# Editing a minibinder against a PepSY domain-containing protein

The target is a PepSY domain-containing protein from Alteromonadales.

Target sequence: MKNLMVMLFIGLMLNMGTALAHGAHGKISEKQAIQVAIKATQKLTFKDFGFNVGKLDESWESLTTEDFKLYAAQVSRYIISASNKADNKTIYFLMTMSGEVLKVNQEAKF

Starting binder: SAAVLDAFLDKKNIRKLKRLIKKSEEGKLPPGIDAKLDKVERALFGPGGNLNAHDGSVTDAEAQDVLDYMDSLD

The predicted pose of the binder on its target:
Amino acid sequence: MKNLMVMLFIGLMLNMGTALAHGAHGKISEKQAIQVAIKATQKLTFKDFGFNVGKLDESWESLTTEDFKLYAAQVSRYIISASNKADNKTIYFLMTMSGEVLKVNQEAKF
Amino acid sequence: SAAVLDAFLDKKNIRKLKRLIKKSEEGKLPPGIDAKLDKVERALFGPGGNLNAHDGSVTDAEAQDVLDYMDSLD
Repeated sequence: MKNLMVMLFIGLMLNMGTALAHGAHGKISEKQAIQVAIKATQKLTFKDFGFNVGKLDESWESLTTEDFKLYAAQVSRYIISASNKADNKTIYFLMTMSGEVLKVNQEAKF
Repeated sequence: SAAVLDAFLDKKNIRKLKRLIKKSEEGKLPPGIDAKLDKVERALFGPGGNLNAHDGSVTDAEAQDVLDYMDSLD
């Protein structure tokens, strides 16, 4: 069972379409990375997943796609920002090129 | 599929899902729905789940039954 995370990761890679048809193998698009962050923000309103930001309050449920931006693209990482206008706060997702969220901070420092 | 589980995370469904989870905690769900909801919660939030992946332990049919039940309460 400790391989469940590996199987989910492999399954995620396969579900992003065939790597042979899209050029860079296993790399999700900026648009897909934003979708990952949108879904992750909603999950964070349910519970603390152990990230620095903890559990997000209910005001974060109201975010839309327009509240998310590619903050930076590094060689092996995406950084996506999510801005909450209700409390004037921004959080930052550090994720792999395959869309695995590694850290979620209140600052773009990892 | 990931599409059915992702539907629970849509803006329109988030508060409904939170209410459904609370009803489950209070013992107020039909046993069949309660069991399927446990699978959905594990897929979305449990130890094997993460912020961007879905566990394959719940079928699309089971997840859809929970969505349909949730919609029937409104």

All structures and binding changes described here come from computational prediction, and none has been measured in the lab.

## Step 1: Gly48 to Asp

Changing binder Gly48 to Asp is predicted to strengthen binding. Neither residue at this loop position keeps a contact with the target, so the contacts leave the gain unexplained. The binder does settle differently, perhaps because replacing glycine restricts the loop. This variant becomes the template, the best design so far, to which edits are applied until another outranks it.

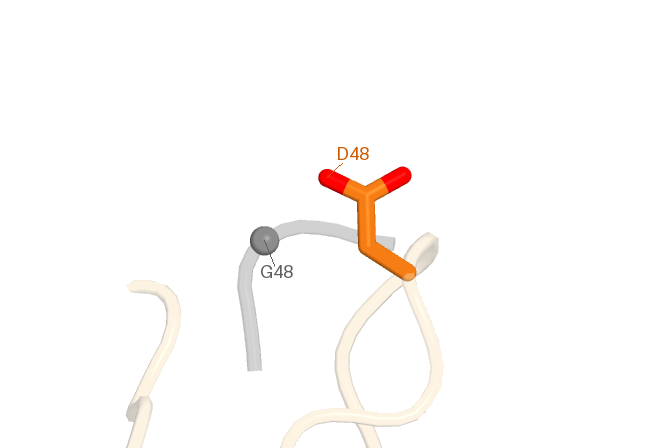
Gly48 to Asp, with the old binder overlaid on the new pose, the old residue gray and the new orange; target residues, otherwise blue, are too distant to appear. Dashes in these pictures mark polar contacts in a single prediction; some don't hold up in repeat predictions, and the text doesn't count them.

## Step 2: Leu51 to Glu

With Leu51 to Glu, computed binding goes down sharply. This loop leucine nestles among target Ala40, Lys43, Leu44, Phe49, Phe51 and Val101, with a backbone hydrogen bond to Lys43. Glutamate keeps none of this, the binder moves, and its Asn52 loses contacts too. A charge is probably too costly to bury in such a greasy pocket.

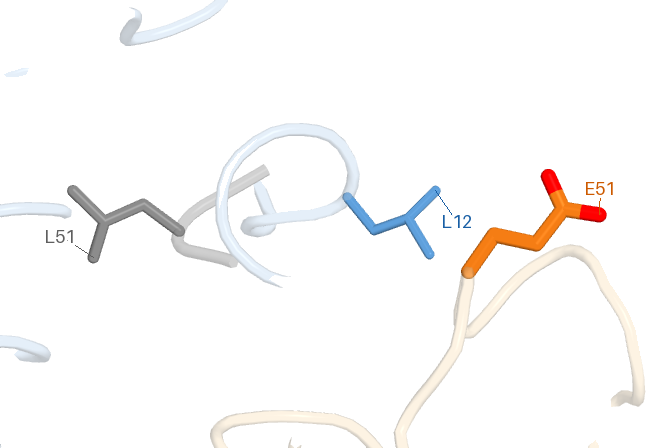
Leu51 to Glu near target Leu12, with the old binder overlaid on the new pose.

## Step 3: Ile14 to Leu

The Ile14 to Leu variant is predicted to bind far more weakly. From the binder's second helix, isoleucine rests against target Gln42, Phe46 and Glu61. The leucine variant cannot be placed reliably, so its contacts are unknown. As the two residues are isomers, shape is the likely issue. Ile14 stays.

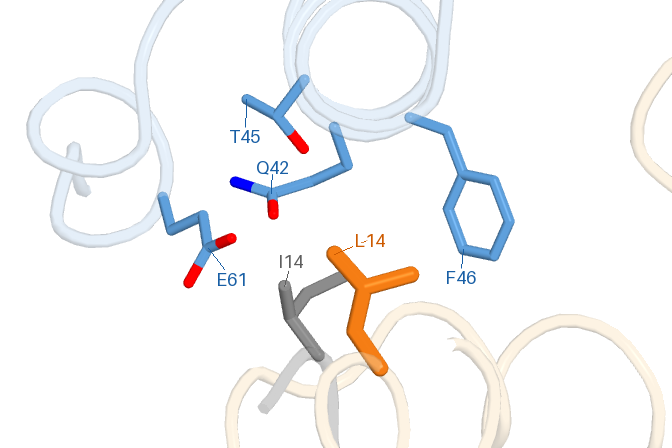
Ile14 to Leu beside target Gln42, Thr45, Phe46 and Glu61.

## Step 4: Lys11 to Pro

Lys11 to Pro is predicted to diminish binding. Lysine, early in the second helix, lies against target Ser62 and hydrogen-bonds to its backbone. Proline instead meets target Ile38 in an altered pose. It cannot donate that hydrogen bond and also constrains the backbone, either of which could matter. The template keeps lysine.

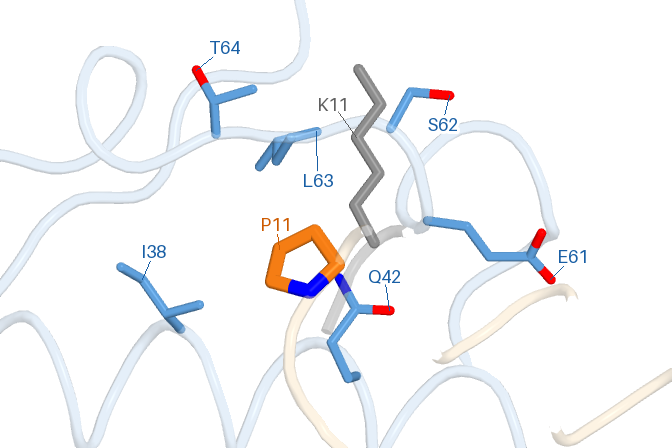
Lys11 to Pro with target Ile38, Gln42, Glu61 and Ser62.

## Step 5: Asp10 to Lys and Ile14 to Val

Together, Asp10 to Lys and Ile14 to Val are predicted to boost binding, and both enter the template. Loop position 10 has no lasting target contact before or after. Valine retains isoleucine's partners, target Gln42, Phe46 and Glu61, while the binder repositions. The smaller side chain may fit better, or the charge reversal may help; this step cannot separate them.

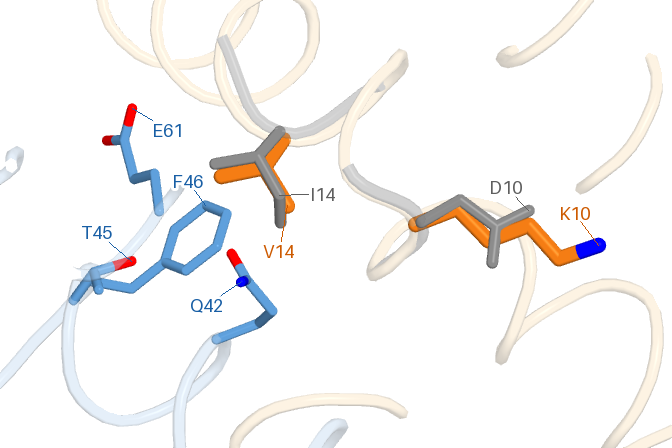
Asp10 to Lys and Ile14 to Val, with target Gln42, Thr45, Phe46 and Glu61.

## Step 6: Asn52 to Arg

After Asn52 to Arg, the design is predicted to bind worse. The loop asparagine sits against target Glu100 and Val101 and hydrogen-bonds to the Val101 backbone. Arginine only grazes target Lys43, Ser98, Gly99 and Glu100. Despite the nearby negative charge, it seems too long for this close approach, and it is dropped.

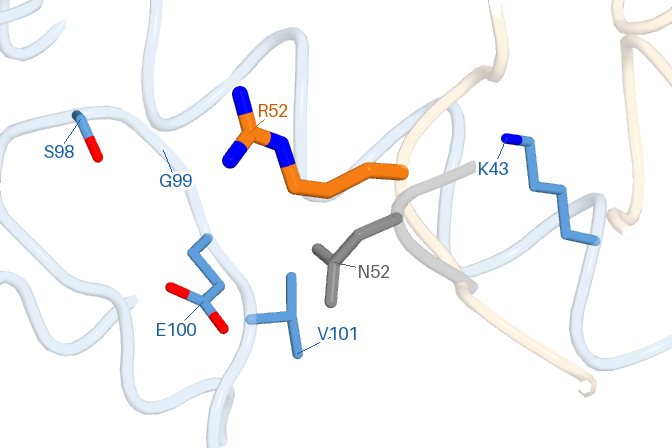
Asn52 to Arg among target Lys43, Ser98, Gly99, Glu100 and Val101.

## Step 7: Leu9 to Tyr

Leu9 to Tyr is predicted to weaken binding greatly. Leucine, on the first helix, lies across target Lys39, Gln42 and Lys43, polar residues whose carbon stems can cradle an aliphatic group. Tyrosine keeps both lysines but misses Gln42, and binder Asp6 comes away from Lys39. Although binder Phe45 picks up target Lys47, the tyrosine ring appears to fit poorly. Leu9 remains.

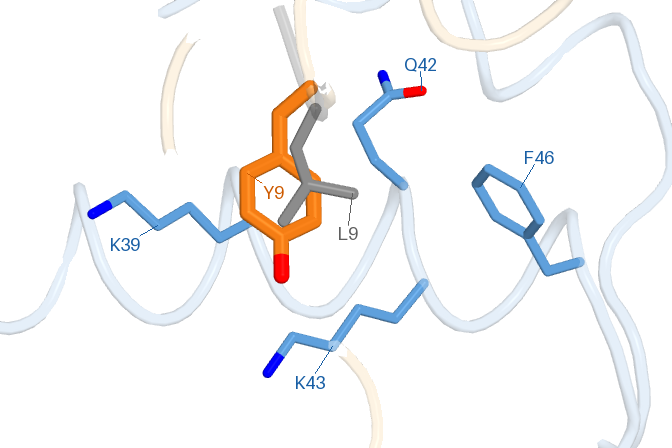
Leu9 to Tyr with target Lys39, Gln42, Lys43 and Phe46.

## Step 8: Asn50 to Ile and Leu51 to Asn

Pairing Asn50 to Ile with Leu51 to Asn leaves computed binding about level, so the template stands. Where Asn50 only brushes target Phe49, Ile50 takes over most of leucine's pocket: target Ala40, Lys43, Leu44, Phe49 and Phe51. Asn51 in turn inherits binder Asn52's contacts with target Glu100 and Val101. The roles slide along by one residue, suggesting that the pocket needs an aliphatic group but can accept it from either position.

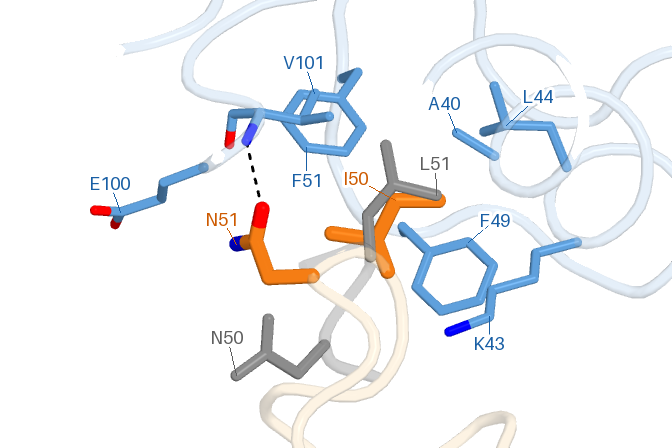
Asn50 to Ile and Leu51 to Asn, with target Ala40, Lys43, Leu44, Phe49, Phe51, Glu100 and Val101.

## Step 9: Leu51 to Glu

On the current template, Leu51 to Glu is predicted to diminish binding severely. As in step 2, glutamate abandons the pocket, the binder shifts, and its Asn52 lets go of target Glu100 and Val101. Unlike step 8, there is no neighboring isoleucine to fill the vacancy. Leucine is retained.

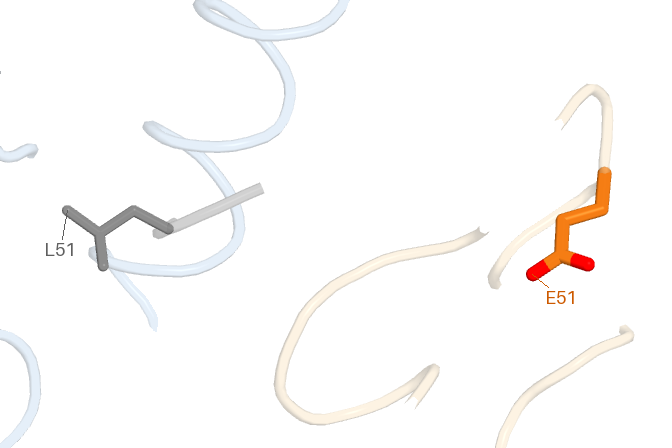
Leu51 to Glu, with the old binder overlaid on the new pose and no target residue near enough to show.

## Step 10: Ile21 to Val

Ile21 to Val sends computed binding steeply down. Isoleucine reaches from the second helix to target Phe46, whereas valine, one carbon smaller, holds no stable contact. The extra reach toward that ring apparently matters, and the template keeps Ile21.

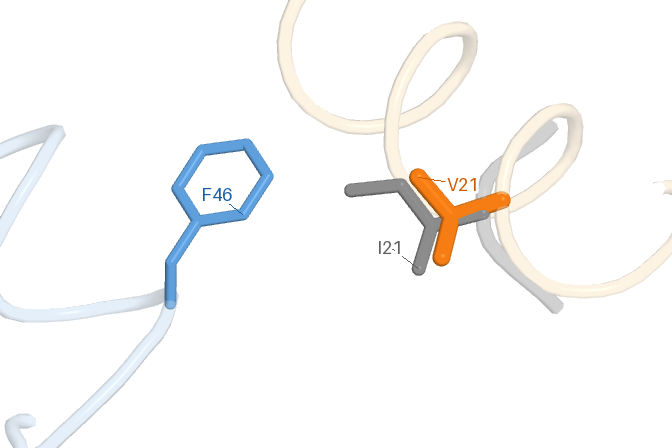
Ile21 to Val with target Phe46.

## Step 11: Gly49 to Phe

The Gly49 to Phe variant is predicted to bind more weakly. The loop glycine just skims target Lys47 and Phe49. The new ring does settle against target Phe49, but binder Asn52 loses its hold on target Glu100 and Val101, hydrogen bond included. That looks like a poor trade, and glycine stays.

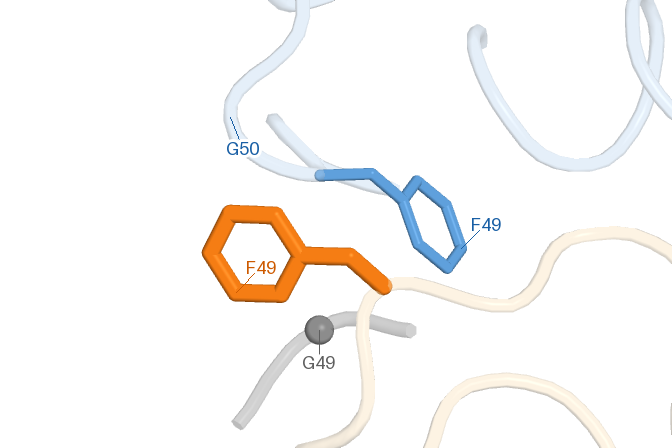
Gly49 to Phe by target Phe49 and Gly50, with the old binder overlaid on the new pose.

## Step 12: Phe45 to Trp and Leu51 to Phe

Combining Phe45 to Trp with Leu51 to Phe is predicted to weaken binding. Position 45, on the third helix, still touches target Lys43, Phe46 and Phe49, and position 51 keeps all its pocket partners. The contacts therefore offer no explanation. Crowding by either larger residue is plausible, and neither is kept.

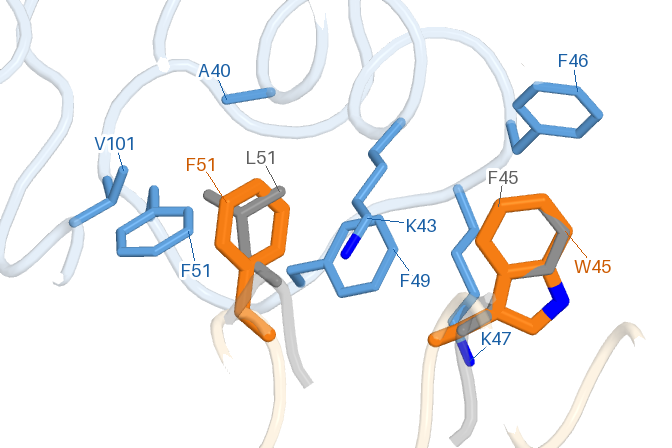
Phe45 to Trp and Leu51 to Phe, with target Ala40, Lys43, Phe46, Phe49, Phe51 and Val101.

## Step 13: Val14 to Leu

With Val14 to Leu, the design is predicted to bind much worse. Leucine meets the same target Gln42, Phe46 and Glu61, but binder Lys11 parts from target Ser62. Taken with step 3, this suggests that the site prefers branching at the beta carbon, which valine and isoleucine share and leucine lacks. Val14 remains.

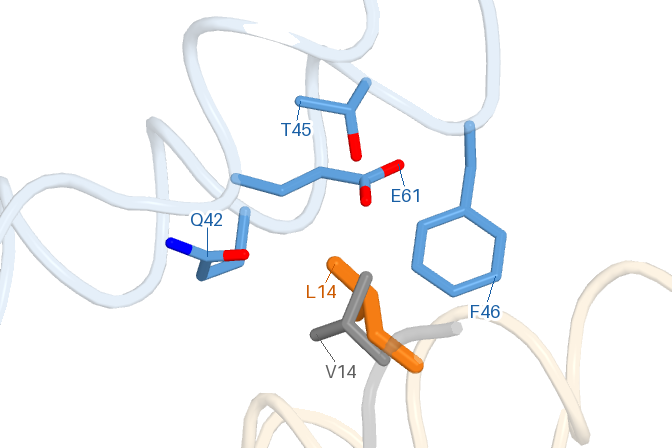
Val14 to Leu beside target Gln42, Thr45, Phe46 and Glu61.

## Step 14: Lys11 to Tyr and Leu51 to Ala

When Lys11 to Tyr accompanies Leu51 to Ala, computed binding goes down a long way. Tyrosine preserves the contact with target Ser62 and adds Glu61, while alanine loses all of leucine's partners. The emptied pocket is the likelier cause, though neither edit is tested alone. Both are discarded.

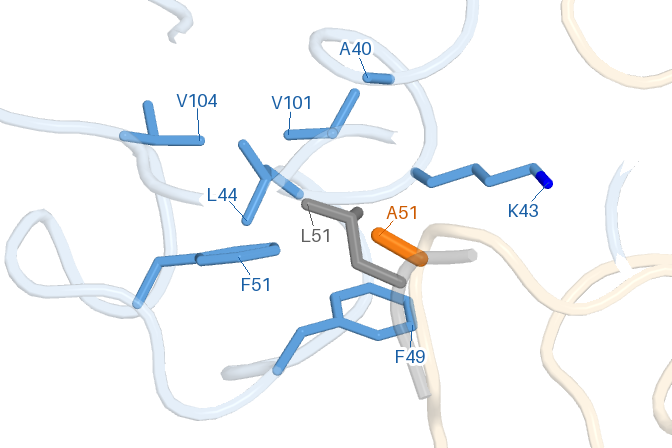
Leu51 to Ala with target Ala40, Lys43, Leu44, Phe49, Phe51, Val101 and Val104.

## Step 15: Asn52 to Ser

The Asn52 to Ser variant is predicted to bind more tightly and becomes the template. Serine still touches target Glu100 and hydrogen-bonds to the Val101 backbone. Nearby, the backbone hydrogen bond to target Lys43 passes from binder Leu51 to Asn50, and binder His54 also bonds to that lysine. A smaller polar residue may let the loop arrange itself better around Lys43.

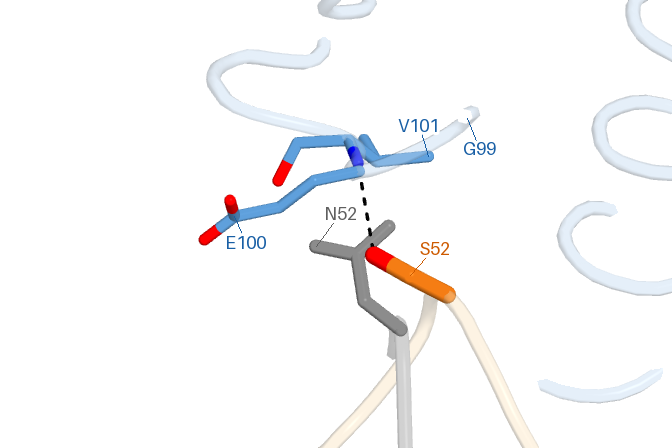
Asn52 to Ser by target Gly99, Glu100 and Val101, with the old binder overlaid on the new pose.

## Step 16: Gly49 to Asn and Asp55 to Leu

Gly49 to Asn plus Asp55 to Leu is predicted to weaken binding substantially. Asn49 gains only a glancing touch on target Phe49, and Leu55 exchanges aspartate's contact with target Asn15 for a faint one with Gly11. The binder moves, and its His54 no longer bonds to target Lys43. Either edit could be disturbing the loop, and neither carries forward.

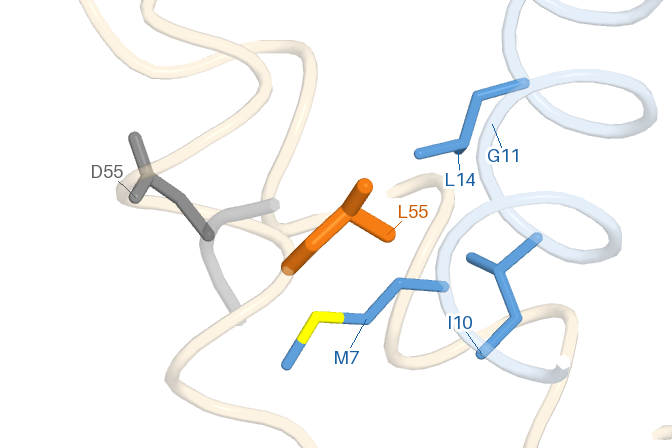
Asp55 to Leu near target Met7, Ile10, Gly11 and Leu14, with the old binder overlaid on the new pose.

## Step 17: Arg42 to Val

Arg42 to Val is predicted to diminish binding. Neither residue engages the target consistently, so the contacts give no reason. Valine forms helices less readily than arginine and might unsettle the third helix, which carries binder Phe45. Arginine stays.

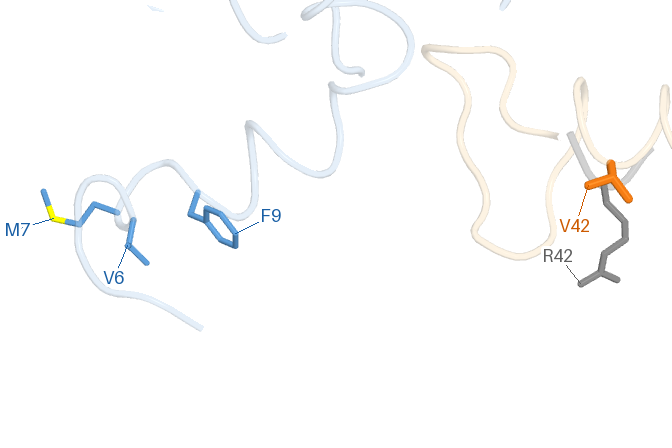
Arg42 to Val with target Val6, Met7 and Phe9.

## Step 18: Phe45 to Arg and Leu51 to Ile

With Phe45 to Arg and Leu51 to Ile, the design is predicted to bind far worse. In the template, Phe45 leans on target Lys43, Phe46 and Phe49, and Leu51 fills the adjoining pocket. The variant yields no trustworthy placement to compare. Arginine probably suits this aromatic, lysine-flanked surface badly, but isoleucine's shape may also contribute. Both edits are dropped.

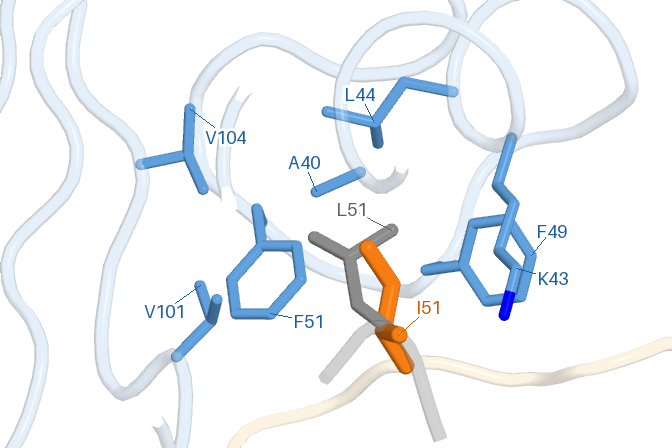
Leu51 to Ile with target Ala40, Lys43, Leu44, Phe49, Phe51, Val101 and Val104.

## Step 19: Leu17 to Tyr and Phe45 to Asp

Under Leu17 to Tyr and Phe45 to Asp, computed binding goes down heavily. On the second helix, Tyr17 keeps leucine's contact with target Phe46. Asp45 gives up the ring's packing for a salt bridge to target Lys47, and in the shifted complex target Phe46 loses binder Ile21 while gaining Leu9. The salt bridge seems a poor substitute for hydrophobic burial, although tyrosine may share the blame. The template is unchanged.

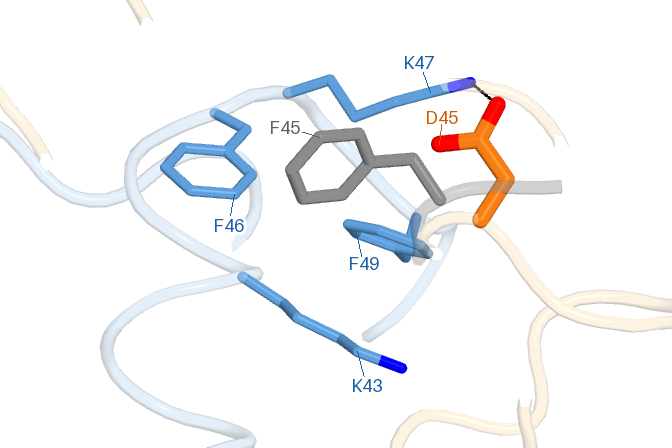
Phe45 to Asp with target Lys43, Phe46, Lys47 and Phe49.

## What this target wants from a binder

The best design overall comes from step 15 and carries Asp10 to Lys, Ile14 to Val, Gly48 to Asp and Asn52 to Ser. It is predicted to bind far more tightly than the starting binder, with a confidently modelled interface.

Final binder: SAAVLDAFLKKKNVRKLKRLIKKSEEGKLPPGIDAKLDKVERALFGPDGNLSAHDGSVTDAEAQDVLDYMDSLD

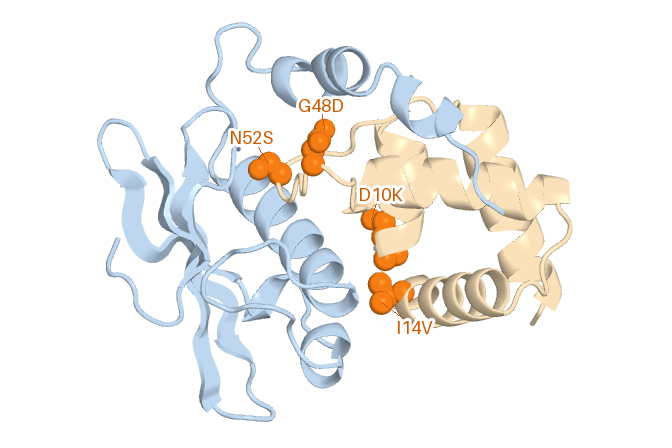
The final complex, with the target pale blue, the binder pale orange and side chains that differ from the start as orange spheres.

The predictions favor closely fitted hydrophobic side chains. Binder Leu51 fills the pocket formed by target Ala40, Lys43, Leu44, Phe49 and Phe51, a job that isoleucine at 50 can take over when paired with asparagine at 51. Target Phe46 is best surrounded by binder Phe45, Leu17, Ile21 and a beta-branched residue at 14, while binder Leu9 covers target Lys39, Gln42 and Lys43.

Around that core, they favor a small polar residue at 52 to bond with the target's Val101 backbone, and a loop that can hydrogen-bond to target Lys43. The final model also has salt bridges from binder Asp6 to target Lys39, Arg15 to Glu58 and Glu61, and Lys18 to Glu61, though no step edits those binder residues.

The predictions argue against leaving the pocket empty, and against leucine at 14, valine at 21, tyrosine at 9, proline at 11, valine at 42, phenylalanine at 49 and arginine at 52. Charge at 45 and larger rings at 45 and 51 also look unfavorable, although that evidence comes only from paired edits.